# Mutations in a minibinder against a chalcone isomerase domain-containing protein

The target was a chalcone isomerase domain-containing protein from Gammaproteobacteria.

Target sequence: MYKWFCLCFLLISSTVLASPIRDLSKVGTGEMSYLFWTIYEAEYYSGQHAITGEPDKNRQALKIEYLKSIESKALIQATIEQWQHLNYDANDIEQWAASLENLWPNVEPGNTLTLLLEEDGRSEFYFNNELIGTIRSESFGTAFLSIWLSEKTSEPELRRQLLGLNR

Starting minibinder: DDEDSSYYSSRERRALIRQAQMALEKAEKSGNEEAKERVEEMLELLENEPKVSAFRLSILEEMIRDLEEQQ

Computed backbone of the complex, before any changes:
């Protein structure tokens, strides 16, 4: 009888990891596919002014949920290729890629990798909602997001989906 | 070609074609028609598309491995 009371005192509170982007508004969602695989699903977010409700693009996020296993080296190589496609300076690409080599893990189905571009221009990366690093170069975040959001993107349909331009 | 600086060597591409051919033979022997059709699609791409990015080649390698494991 009294043994059951002792077990009730061992209440284990579940903690839910707060989403780093819960205060942002989803602008759009899309898929990246190659042949017969969907590689990832992506969501693009922006801030809203608390009073007016208008978009506040000083804070932006891109959340990617992977559906396949990909080594971090392959993810970084893909990112380099996209920056080269957009004609960024080779020295900038080299420095940005070196920053990613210290941050990005291998990914598996269900893993998420999120960039949050903050108002002060810094970029924060989250892996499964856990902060894994910060890149303080003010040019990095805009350059990274441009891979998906530039009019010169290699994936114009994904861009339209992320921007909410479903046509 | 300036726009293809990430292009892989023809040696790596040919190695992947050989891996795909082996996967096709395995799919034919097992009677797996879906795997056969998928490998044939990958072979057609590898043989006819000269500009496959390094990232896409790595995805194709994973696809071939996954198809082999399903059999």
């Amino acid at each position: 009888m009294y043994k059951w009371f002792c077990l009730c005192f061992l209440l284990i509170s579940s903690t839910v990891l707060a989403s780093p982007i819960r205060d942002l508004s989803k602008v759009g969602t899309g898929e990246m596919s190659y042949l017969f695989w969907t590689i990832y699903e992506a969501e693009y977010y922006s801030g809203q002014h608390a009073i007016t409700g208008e978009p506040d693009k000083n804070r932006q996020a891109l959340k990617i949920e992977y559906l396949k296993s990909i080594e971090s080296k392959a993810l970084i190589q893909a990112t380099i290729e996209q920056w080269q496609h957009l004609n960024y300076d080779a020295n900038d690409i080299e420095q940005w890629a070196a920053s990613l080599e210290n941050l990005w893990p291998n990914v598996e189905p269900g893993n998420t990798l999120t960039l949050l571009l903050e108002e002060d221009g810094r970029s924060e990366f989250y892996f499964n909602n856990e902060l894994i690093g910060t890149i303080r170069s003010e040019s990095f975040g805009t350059a990274f997001l441009s891979i998906w959001l530039s009019e010169k993107t290699s994936e114009p349909e994904l861009r339209r989906q992320l921007l909410g331009l479903n046509r | 070609d300036d726009e293809d600086s990430s292009y892989y060597s023809s040696r790596e591409r040919r190695a992947l074609i050989r891996q795909a051919q082996m996967a096709l033979e395995k799919a034919e022997k097992s009677g797996n028609e879906e795997a056969k059709e998928r490998v044939e699609e990958m072979l057609e791409l590898l043989e006819n598309e000269p500009k496959v990015s390094a990232f896409r080649l790595s995805i194709l390698e994973e696809m071939i491995r996954d198809l082999e494991e399903q059999q």

All structures and changes in binding described here were computational predictions, not measurements.

## 1. R38W

R38, in the binder's second helix, lay against target F36. With tryptophan there, the design was predicted to bind far more weakly than the starting minibinder, which remained the current lead. No reliable bound arrangement emerged, possibly because the rigid indole needed more room than the flexible arginine.

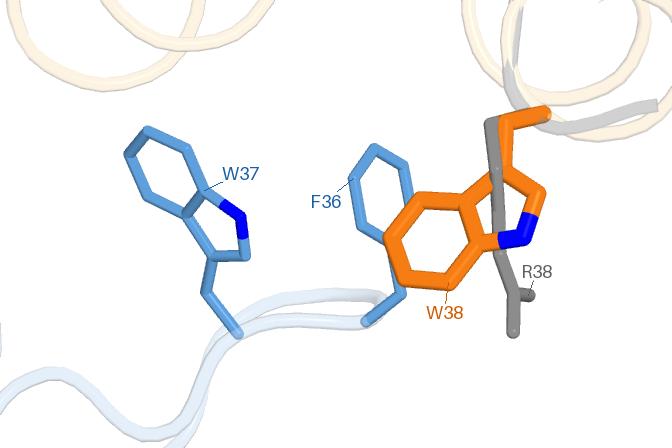
R38W overlaid on the earlier pose near target F36 and W37, with the old side chain gray, the new one orange and target residues blue. Each close-up shows one of several predicted models, with close polar atoms joined by dashes; the discussion ignores those that don't recur across predictions.

## 2. L45A, V52I, S53P and L67A

Binder L45 rested on target L35, while loop residues V52 and S53 and third-helix L67 grazed target Y34, E81 and F36, respectively. The combination brought a large predicted loss, and the complex could not be modelled with confidence. Lost leucine bulk or a proline-stiffened loop may have contributed, but neither was tested alone.

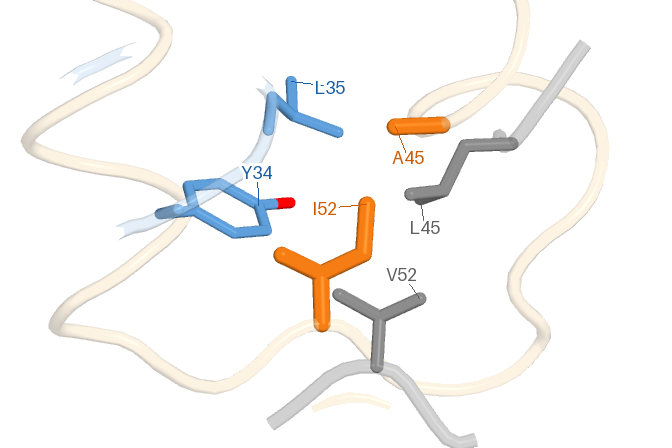
L45A and V52I beside target Y34 and L35.

## 3. M42V

M42, in the second helix, contacted the ring of target F36. On mutation to valine, the modelled interaction became much stronger, and this design became the current lead. V42 kept the same partner, so the contacts did not explain the gain, although a compact, less flexible side chain may have fitted better.

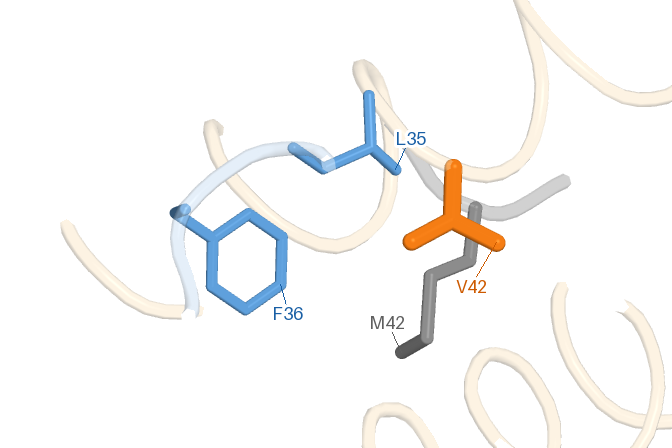
M42V near target L35 and F36.

## 4. F55R

Third-helix F55 nestled against target I70, A74 and A78, and its backbone hydrogen-bonded to target E81. The arginine design was predicted to bind much more weakly and had no dependable placement on the target. A charged group was probably a poor substitute for a phenyl ring on this nonpolar patch.

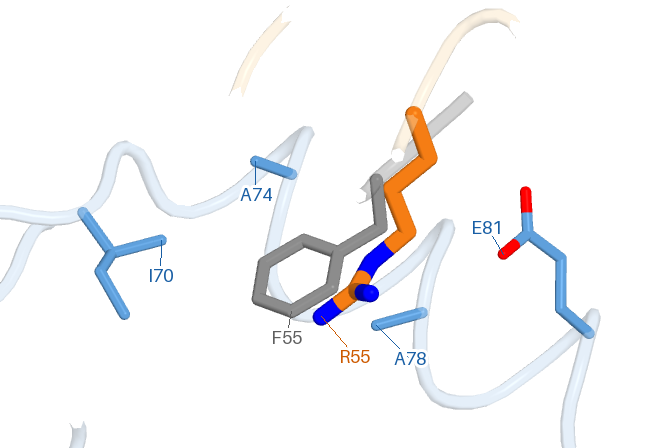
F55R among target I70, A74, A78 and E81.

## 5. V42F, L45Q, F55W and R56H

Binder V42 met target F36, L45 met target Y34 and L35, and F55 covered the nonpolar patch. Binder R56 lay along target Y34 and formed a salt bridge with target E155. Mutating them together caused a large predicted loss and left the binding mode uncertain. Larger rings at 42 and 55 may have crowded the interface, though no single mutation could be blamed.

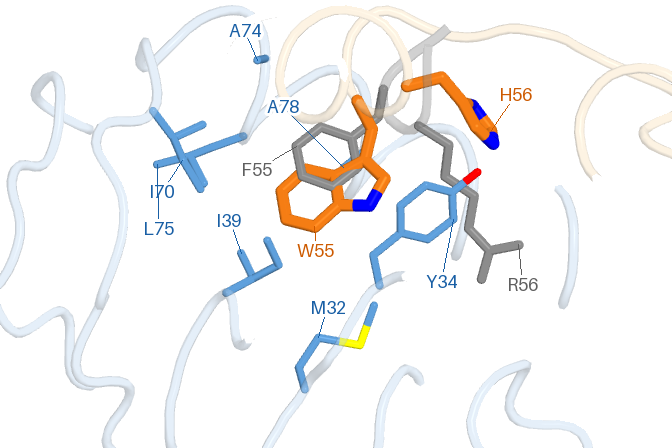
F55W and R56H with target M32, Y34, I39, I70, A74, L75 and A78.

## 6. S58Y

S58, in the third helix, had no consistent partner on the target. The tyrosine design was predicted to bind more tightly and replaced the current lead. Y58 lay against target E71 and A74 and hydrogen-bonded to the E71 backbone, while binder A54 picked up a contact with target Q77. The ring probably bridged a gap that serine could not, with its hydroxyl supplying a polar anchor.

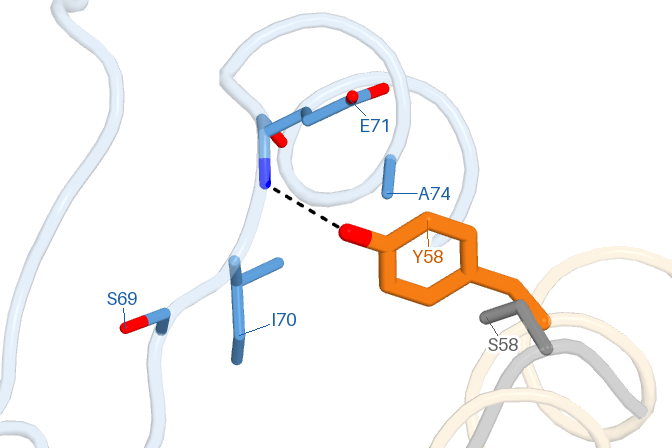
S58Y beside target S69, I70, E71 and A74.

## 7. Y7F

Y7, in the binder's N-terminal loop, made no lasting contact with the target. Removing its hydroxyl left predicted binding essentially unchanged, and the mutation was not retained. F7 also stayed clear of the target, which probably explained the lack of effect.

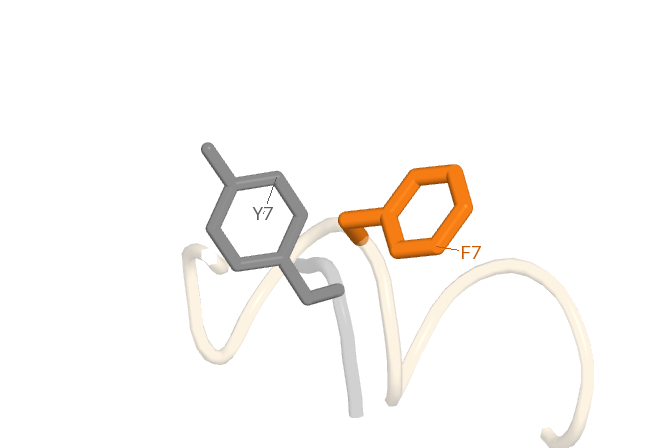
Y7F, with no target residue close enough to draw.

## 8. L45E

Second-helix L45 leaned against target Y34 and L35. Glutamate produced no clear predicted gain or loss, so leucine stayed. E45 preserved both contacts and added a hydrogen bond to Y34, which may have offset the cost of placing a charge beside nonpolar groups.

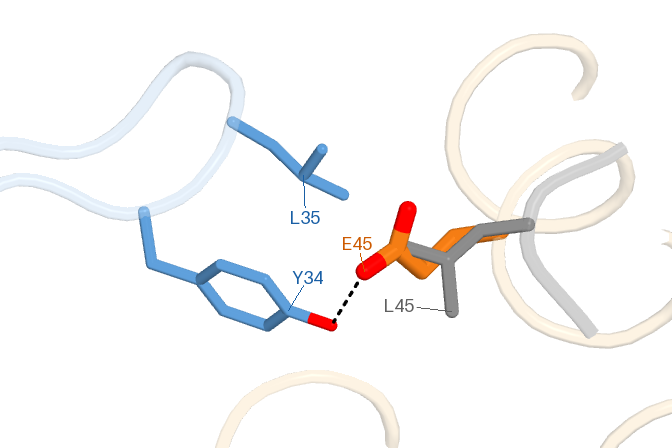
L45E next to target Y34 and L35.

## 9. R38Q

Binder R38, still resting on target F36, was changed to glutamine. The modelled interaction held steady, and the current lead stood. Q38 also reached F36, suggesting that this contact did not require a positive charge.

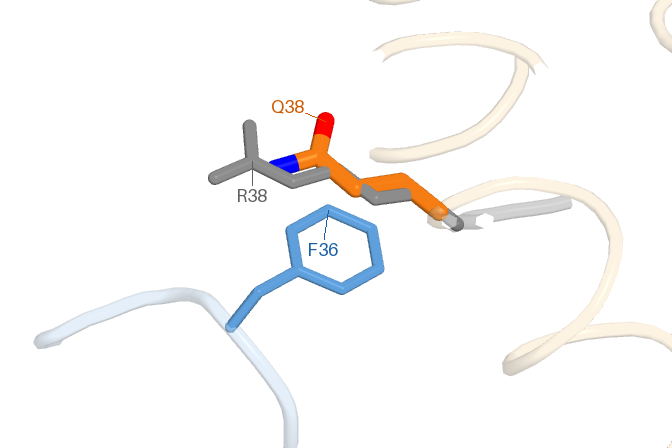
R38Q beside target F36.

## 10. E62Q

E62, in the third helix, flanked target W37. Its neutral counterpart was predicted to bind about as tightly and was not adopted. Q62 maintained the contact, presumably because the similarly shaped side chain met the indole in much the same way.

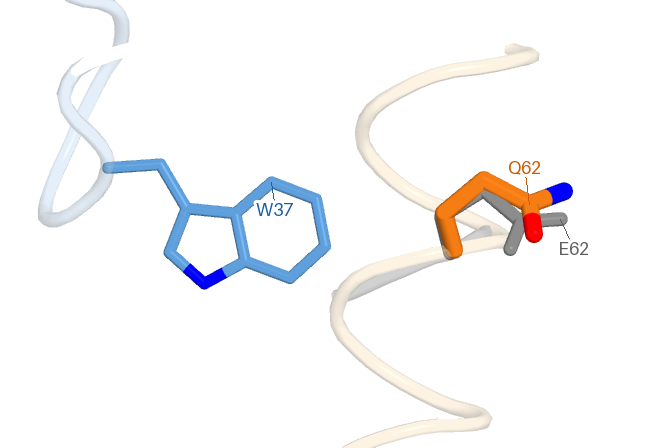
E62Q alongside target W37.

## 11. R56K

In the current lead, binder R56 touched target Y34 but no longer formed its salt bridge to target E155. Lysine made little difference to predicted binding, and arginine was kept. K56 also lay along Y34, so either long aliphatic stem appeared adequate.

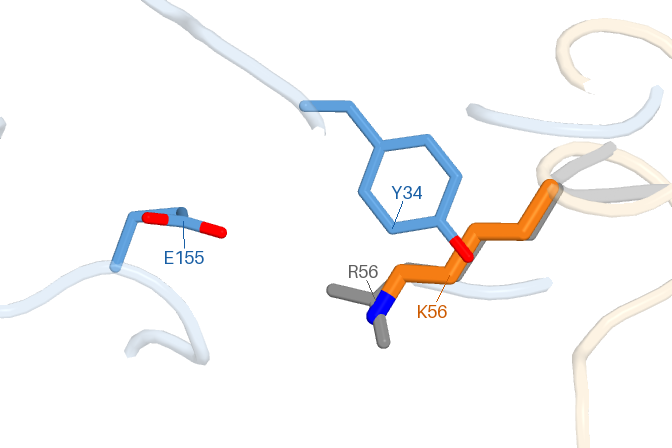
R56K with target Y34 and E155.

## 12. E3K, E41Y, L60F and L67I

Binder E3 had no steady partner, and E41 only brushed target F36. In the third helix, L60 contacted target Y34 and L67 contacted target F36. The modelled interaction became much weaker with these mutations.

Y41 reached target L35 and F60 spanned Y34 and L35, but I67 scarcely met F36, and K3 remained unengaged. Binder L45 also lost target Y34, and binder I59 lost target I39. The added rings may have displaced neighbouring side chains, although their effects were not isolated.

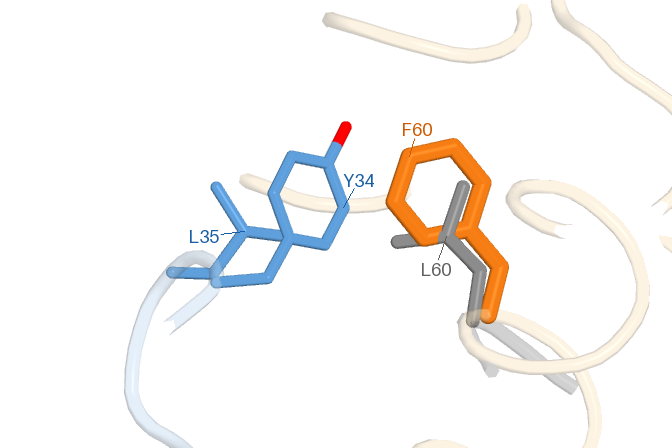
L60F near target Y34 and L35.

## 13. R38N

Asparagine offered a shorter, neutral replacement for binder R38 at its contact with target F36. Predicted binding was comparable, and the current lead was unchanged. N38 still touched F36, consistent with a position that accepted polar side chains of different lengths but not a bulky indole.

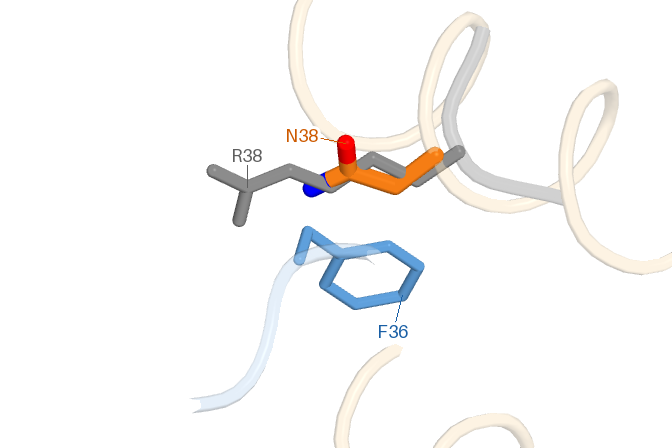
R38N next to target F36.

## 14. D4E

D4, near the binder's N terminus, formed no stable target contact. Lengthening it to glutamate had no appreciable effect on the modelled interaction, and aspartate remained. E4 apparently stayed too far away to contribute.

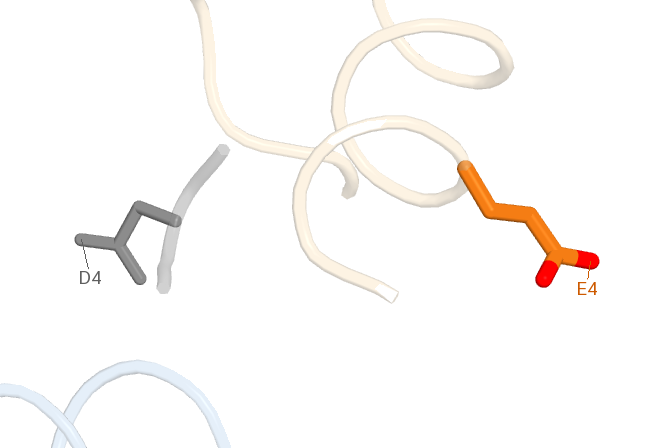
D4E, with the old binder overlaid on the new pose and no target residue within drawing range.

## 15. R56Y, L60E, M63L and D66A

Along the binder's third helix, R56 and L60 contacted target Y34, M63 spanned target Y34, L35, F36 and W37, and D66 adjoined W37. A large predicted loss followed their joint mutation.

Y56 and A66 kept their partners, and E60 stayed against Y34 and hydrogen-bonded to it, but L63 no longer reached that tyrosine. Shorter reach at 63 or a partly buried charge at 60 could have been responsible, though the design did not separate the four mutations.

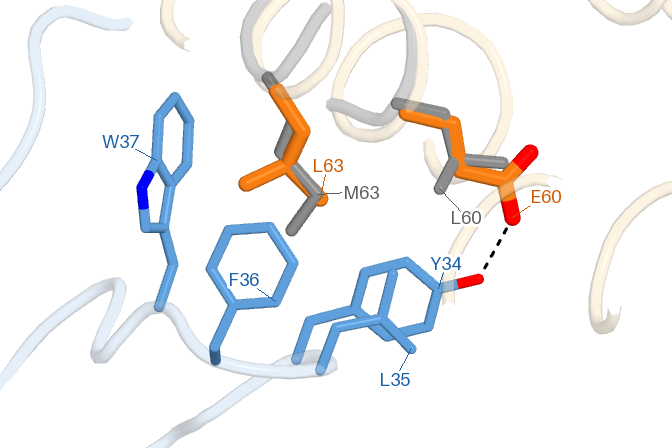
M63L and L60E against target Y34, L35, F36 and W37.

## 16. D4N

Binder D4, still without a target partner, was neutralized to asparagine. This design was predicted to bind much like the current lead and was set aside. N4 made no persistent contact either, suggesting that charge mattered little here.

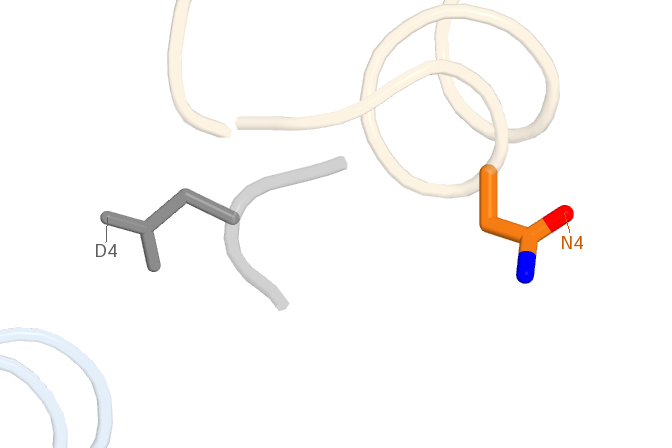
D4N, with the old binder superimposed on the new pose and no target residue near enough to show.

## 17. Y7F, E41Q, L45V and A54G

Binder Y7 was unengaged, E41 skimmed target F36, and L45 met target Y34 and L35. Binder A54 touched target Q77 and hydrogen-bonded through its backbone to target E81. Together the mutations gave a predicted gain, and all were carried into the new lead.

F7 now lay against target K73, A74 and Q77, while Q41 lightly touched L35 and F36. V45 retained only L35, and G54 kept the backbone bond but gave up Q77. Because Y7F alone had been neutral, removing the methyl group at 54 may have opened space for the ring, though that pairing was not tested separately.

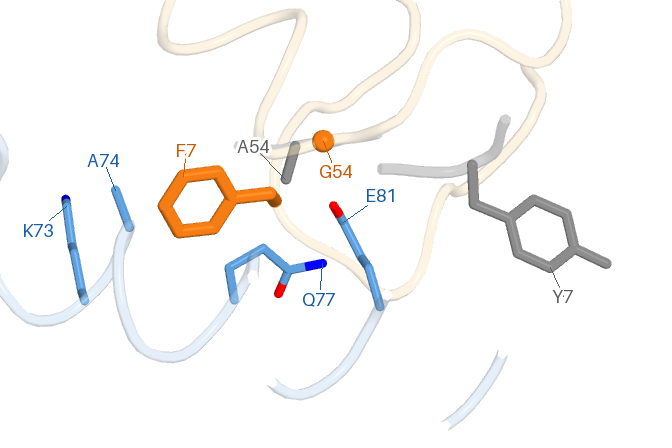
Y7F and A54G near target K73, A74, Q77 and E81, with the old binder overlaid on the new pose.

## 18. M63A

Binder M63 stretched across target Y34, L35, F36 and W37. Truncated to alanine, the design was predicted to bind far more weakly and was discarded. A63 reached only W37, which binder E62 and D66 no longer contacted. Binder Q41 settled against target F36 and binder R56 regained its salt bridge to target E155, but these evidently did not compensate. Methionine's long, flexible side chain had probably held this largely aromatic loop region against the helix.

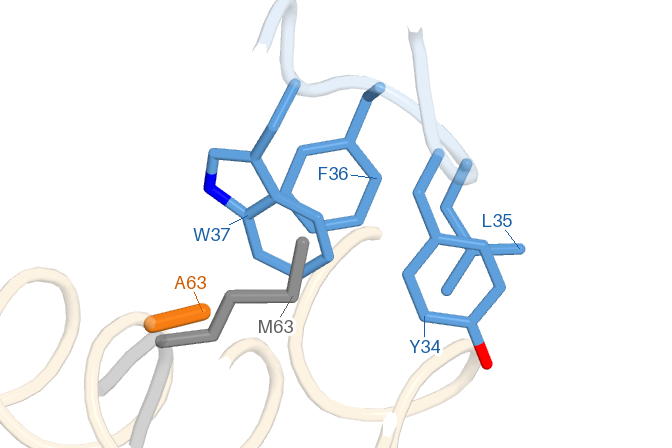
M63A facing target Y34, L35, F36 and W37.

## The resulting binder and the target's preferences

Design 17 was the best overall, carrying Y7F, E41Q, M42V, L45V, A54G and S58Y. Its interface was modelled with confidence, and it was predicted to bind far more tightly than the starting minibinder.

Final sequence: DDEDSSFYSSRERRALIRQAQMALEKAEKSGNEEAKERVEQVLEVLENEPKVSGFRLYILEEMIRDLEEQQ

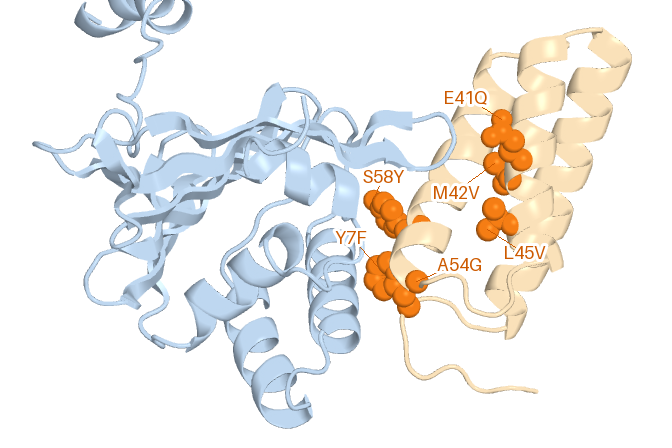
The final complex, with the target pale blue, the binder pale orange and side chains that differ from the start shown as orange spheres.

The predictions favored close nonpolar packing on two parts of the target. Over target Y34 to W37, they favored a long, flexible methionine at binder position 63 and a compact valine at 42, with aliphatic V45, I59 and L60 alongside. On the target surface from I70 to E81, they favored phenylalanine at binder position 55 and a tyrosine at 58 able to hydrogen-bond to the target backbone. Binder S53 and the backbones of G54 and F55 hydrogen-bonded to target E81. Binder F7 joined this site only within a combination that included G54.

Charge appeared less important at the margins, where the binder tolerated glutamine or asparagine at 38, glutamate at 45, lysine at 56, glutamine at 62, and glutamate or asparagine at 4. The predictions argued most directly against tryptophan at 38, arginine at 55 and alanine at 63. Larger or added rings at 41, 42, 55, 56 and 60 were also suspect, though they appeared only in combined designs.